The target is the sulfur relay protein DsrH from Colwellia.

Target sequence: MSMLHLVRTSAFQTSDFEQCLDVIQVNDTIVLLDDGCYNLSHDLWQQALSKIALPALYIVEAHAQARAITIDKEKINTLSLDALMTLICATEKSVTWQ

Starting nanobody, numbered sequentially along the chain: QVQLQESGGGLVQPGGSLRLSCAASGFTFIPLSESWVRQAPGEGREWVSFINTVIDRPYYADSVKGRFTIARDNVKNTLYLLMDSLKSDDTAVYYCAKSTLVVPIPGSAYWGQGTQVTVSS

All structures and binding outcomes here are computed predictions, and none comes from an assay.

Introducing methionine in place of Val103 into the binder leaves its predicted affinity about level with the reference, the best design so far, here the starting nanobody. In CDR3, Val103 rests against the target's Pro55. Methionine keeps that contact and also reaches the target's Ala53, but the extra reach brings no clear benefit. Valine stays.

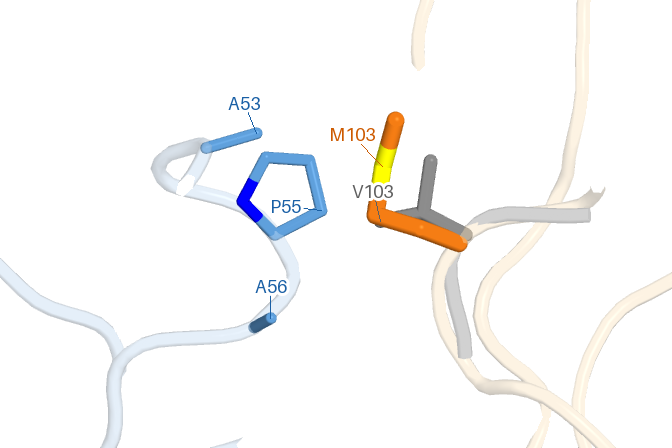
Methionine in place of Val103, with the old side chain gray, the new one orange, and target residues Ala53, Pro55 and Ala56 blue. The close-ups each come from a single predicted structure, whose polar contacts are dashed; some don't hold up in repeat predictions, and the text doesn't count them.

With tryptophan in place of Asn52 and leucine in place of Tyr59, the binder is predicted to bind far less avidly. In the reference's CDR2, Asn52 hydrogen-bonds to the target's Tyr58 and Pro55 backbone, while Tyr59 lies against that proline. The variant cannot be placed reliably on the target. Lost hydrogen bonds, added bulk or the missing tyrosine ring could each contribute, and neither change is kept.

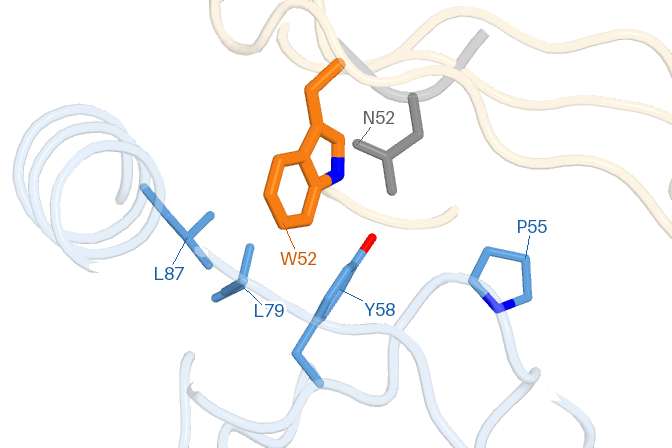
Tryptophan in place of Asn52, with target residues Pro55, Tyr58, Leu79 and Leu87.

Valine in place of Tyr59 on the binder: predicted binding down against the reference. Tyrosine meets the target's Pro55, whereas the valine variant has no dependable binding geometry. Aromatic rings often sit well against proline, and a short, branched side chain probably cannot cover the same surface.

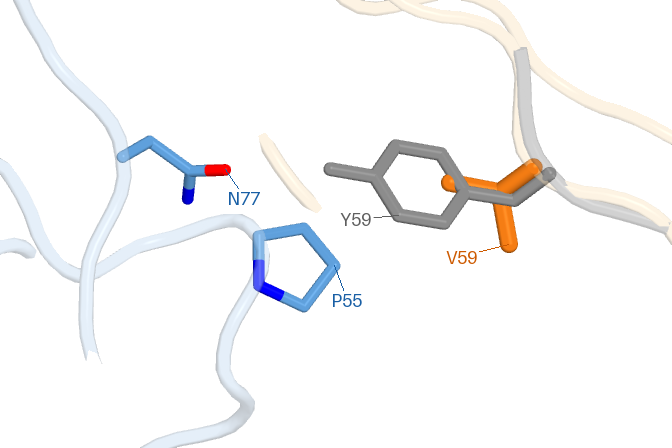
Valine in place of Tyr59, with target residues Pro55 and Asn77.

Introducing tyrosine in place of Val54 into the binder sharply decreases its computed affinity. This CDR2 valine sits against Ala83 and Leu87 on a target helix, and with tyrosine the arrangement of the complex becomes uncertain. The nonpolar patch seems to suit a compact aliphatic group better than a large ring tipped with a hydroxyl.

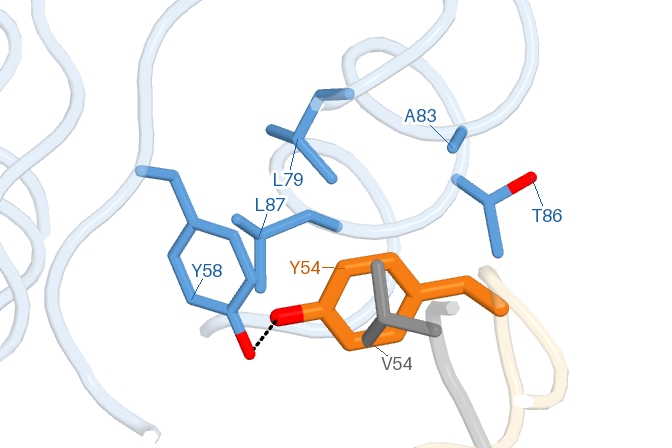
Tyrosine in place of Val54, with target residues Tyr58, Leu79, Ala83, Thr86 and Leu87.

With arginine in place of Tyr59, the binder is expected to bind much less avidly. The ring that lay against the target's Pro55 gives way to a flexible, charged chain, and no trustworthy placement emerges. The drop is larger than with valine, which suggests that positive charge or length here adds to the cost of losing the ring.

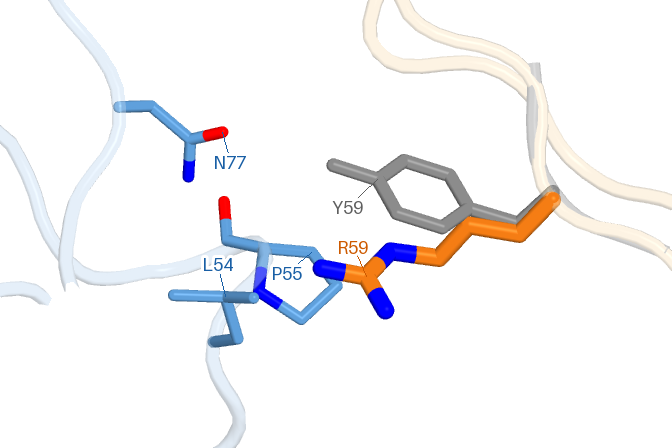
Arginine in place of Tyr59, with the variant laid onto the reference's pose beside target residues Leu54, Pro55 and Asn77.

Valine in place of Ala109 on the binder: modelled binding down against the reference. This CDR3 alanine has no consistent contact with the target, yet the variant's docking is uncertain. The contacts do not explain the loss, and alanine stays.

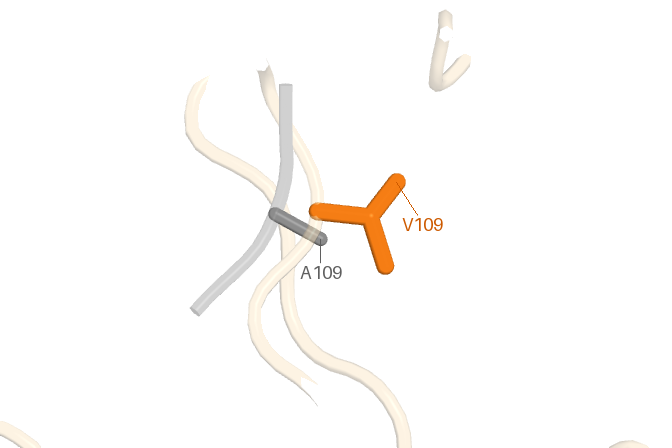
Valine in place of Ala109, with no target residue close enough to be drawn.

Introducing leucine in place of Val102 into the binder decreases its predicted affinity. In CDR3, Val102 nestles against Ala56 in a target loop, while the leucine variant finds no reliable position. Both side chains are hydrophobic, so the likely difficulty is shape: leucine is longer and branches farther from the backbone.

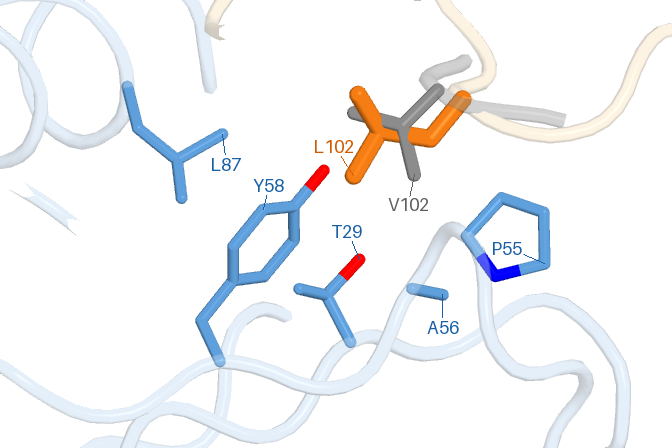
Leucine in place of Val102, with target residues Thr29, Pro55, Ala56, Tyr58 and Leu87.

With arginine in place of Thr100, the binder is predicted to bind more avidly. Threonine at this CDR3 position makes no lasting contact, whereas arginine just reaches the target's Glu92. The contact is marginal, but attraction between the long, positive side chain and the carboxylate plausibly helps. This variant becomes the reference.

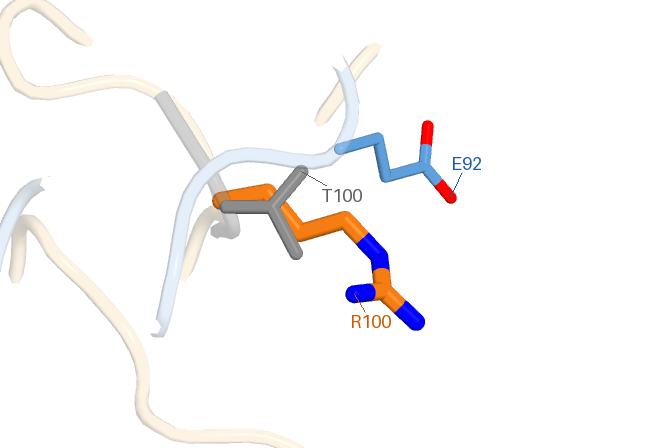
Arginine in place of Thr100, with target residue Glu92.

Aspartate in place of Asn52 on the binder: computed binding down against the new reference. Asparagine hydrogen-bonds to the target's Tyr58 and Pro55 backbone. With aspartate, the binder sits differently and this position has no stable partner. Aspartate lacks the amide that can donate a hydrogen bond to a backbone carbonyl, which may be the cost in this setting. The change is not kept.

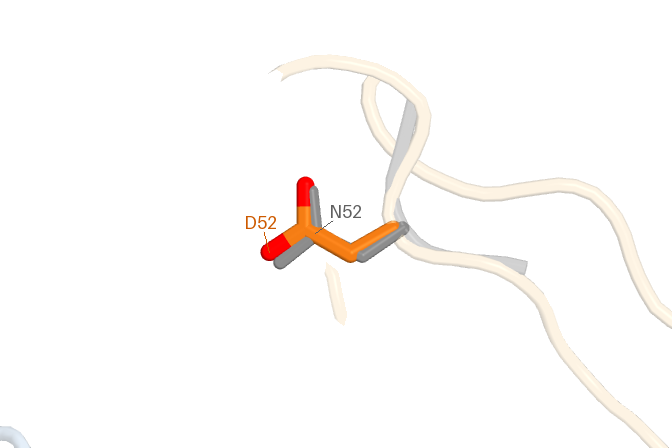
Aspartate in place of Asn52, with the old binder laid onto the new pose and no target residue close enough to be drawn.

Introducing isoleucine in place of Arg100 into the binder lowers its modelled affinity. The light touch on the target's Glu92 disappears, and isoleucine finds nothing to replace it. Both threonine and isoleucine trail arginine, consistent with a need for reach and positive charge.

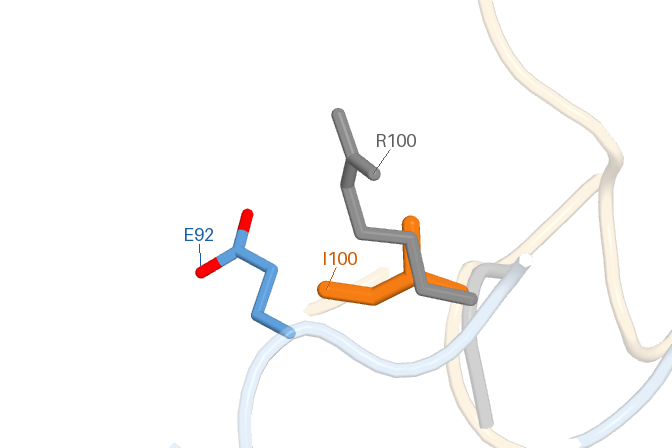
Isoleucine in place of Arg100, with target residue Glu92.

With glycine in place of Leu101, the binder is expected to bind far less avidly. In the reference, this CDR3 leucine leans on the target's Asn27, and without it the complex is poorly defined. Glycine both removes the side chain and frees the backbone, so lost packing and a looser loop are each plausible causes.

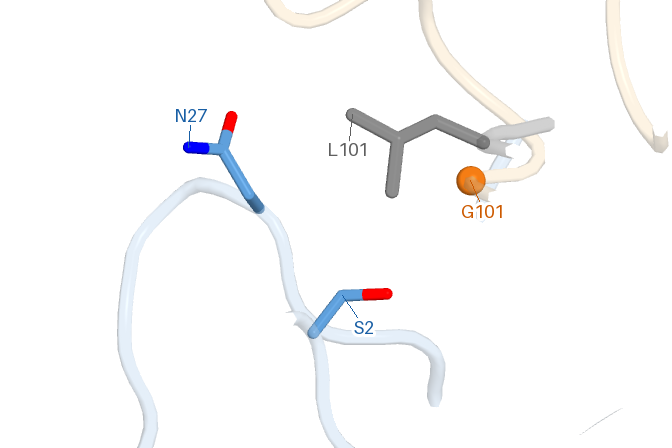
Glycine in place of Leu101, with target residues Ser2 and Asn27.

Serine in place of Ile55 on the binder: predicted binding down against the reference. The CDR2 isoleucine lies across the target's strand residues Tyr58 and Asn77, whereas serine only grazes Tyr58 and Thr78. The binder's Arg57 gains a hydrogen bond to the backbone of the target's Lys73, but this apparently does not repay the lost nonpolar surface.

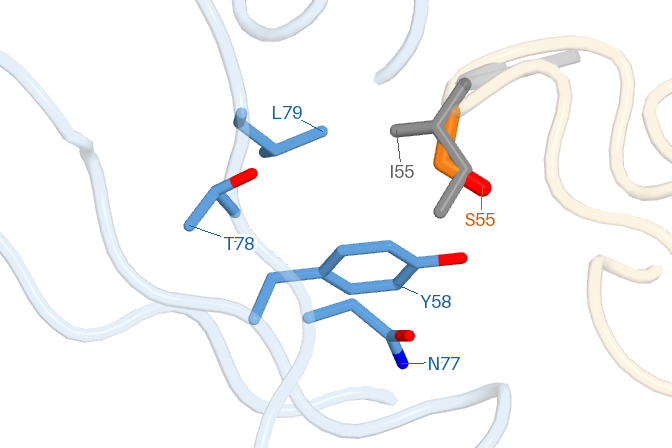
Serine in place of Ile55, with target residues Tyr58, Asn77, Thr78 and Leu79.

Introducing tyrosine in place of Val54, now into the binder carrying Arg100, greatly decreases its predicted affinity. Valine's fit against the target's Ala83 and Leu87 again gives way to an uncertain complex. The same result in both backgrounds supports the idea that the ring is too bulky for this site.

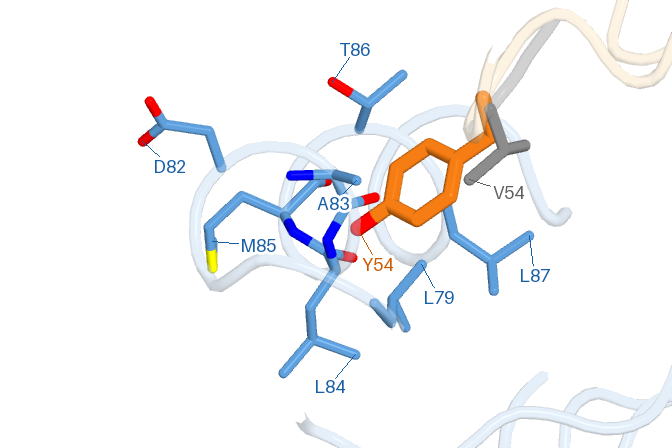
Tyrosine in place of Val54, with the variant laid onto the reference's pose beside target residues including Leu79, Ala83, Thr86 and Leu87.

With glycine in place of Tyr59, the binder is modelled as binding less avidly. Position 59 loses its hold on the target's Pro55, and so does the binder's Phe50. The binder's Val54 picks up the target's Tyr58, and Val102 picks up Pro55, but these gains seem insufficient. Tyrosine stays, having outranked valine, arginine and glycine as single changes.

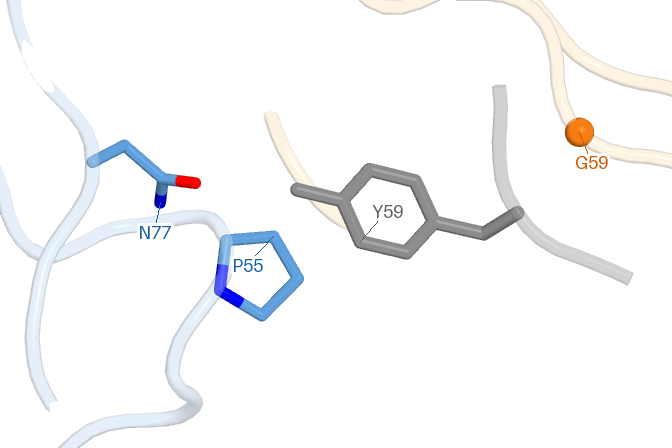
Glycine in place of Tyr59, with target residues Pro55 and Asn77.

Isoleucine in place of Val54 and threonine in place of Ile105 on the binder: predicted binding up against the reference. Ile54 keeps the target's Ala83 and Leu87 and adds Thr86 on the same helix. In CDR3, Thr105 gives up isoleucine's faint contact with the target's Asn27. Fuller coverage of the helix is a plausible explanation, but neither change is tested alone, so neither can take the credit. Both pass into the reference.

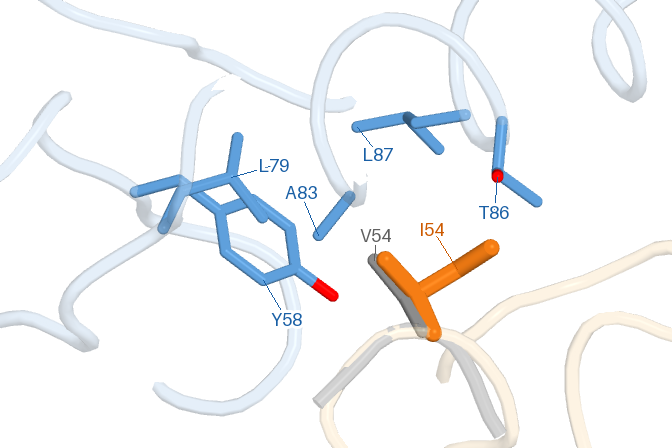
Isoleucine in place of Val54, with target residues Tyr58, Leu79, Ala83, Thr86 and Leu87.

Introducing aspartate in place of Asn52, now into the binder carrying Ile54 and Thr105, increases its computed affinity. In this reference, Asn52 hydrogen-bonds only to the target's Tyr58, and aspartate preserves that bond. The binder's Tyr59 also gains a hydrogen bond to the target's Asn77, and its Val102 comes against the target's Tyr58. The same change was unfavorable earlier, when asparagine also bonded to the target's Pro55 backbone. With that bond already absent, aspartate may have little to lose while offering a stronger acceptor to the tyrosine hydroxyl. The change is kept.

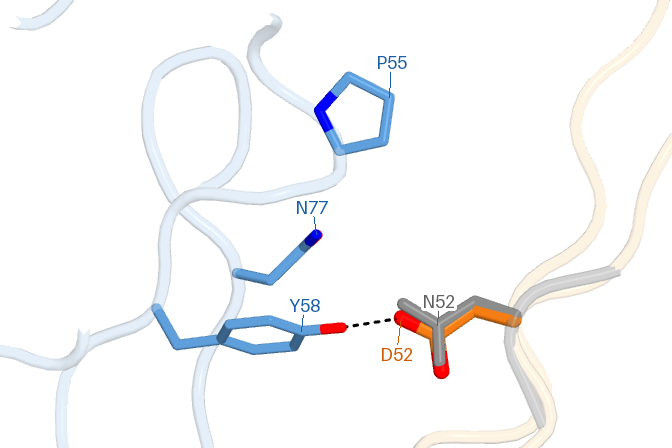
Aspartate in place of Asn52, with target residues Pro55, Tyr58 and Asn77.

This last variant is the best overall, differing from the start by Asp52, Ile54, Arg100 and Thr105. It ranks far above the starting nanobody in predicted binding, and its interface is modelled with confidence.

Final sequence: QVQLQESGGGLVQPGGSLRLSCAASGFTFIPLSESWVRQAPGEGREWVSFIDTIIDRPYYADSVKGRFTIARDNVKNTLYLLMDSLKSDDTAVYYCAKSRLVVPTPGSAYWGQGTQVTVSS

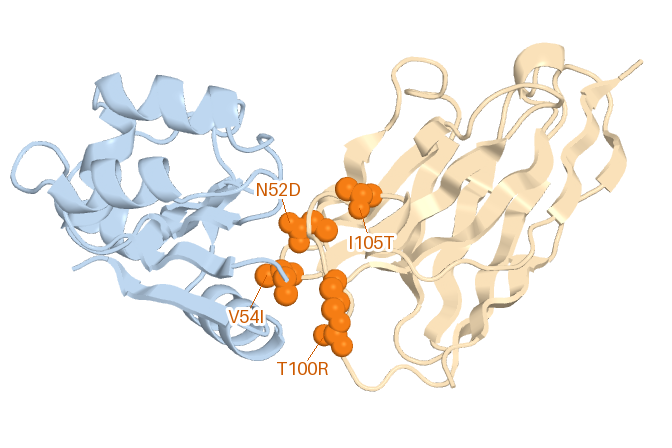
The whole final complex, with the target pale blue, the binder pale orange, and the side chains that differ from the start as orange spheres.

Against DsrH, the predictions favor closely fitted hydrophobic side chains supported by well-placed polar partners. The target's Pro55 is a focus, surrounded by the binder's aromatic Phe50 and Tyr59 and its compact Val102 and Val103. The target helix takes aliphatic groups: the binder's Ile54 against Ala83, Thr86 and Leu87, its Leu32 against Leu87, and its Ile30 against Ala90. Substantial nonpolar side chains are also favored at binder position 55, over the target's Tyr58 and Asn77, and at 101, beside the target's Asn27.

Among polar contacts, the predictions favor a long, positive side chain at binder position 100, where arginine forms a salt bridge with the target's Glu92 in the final model. The binder's Arg57 and Tyr59 hydrogen-bond to the target's Asn77. Binder position 52 suits a small hydrogen-bonding partner for the target's Tyr58, with aspartate preferred to asparagine only in the background carrying Ile54 and Thr105.

On the binder, the predictions disfavor tyrosine at 54, leucine at 102 and valine at 109, as well as shrinking Ile55 or Leu101 or giving up the ring of Tyr59. Where a hydrophobic contact already exists, they favor a side chain sized to the patch over one that is simply larger.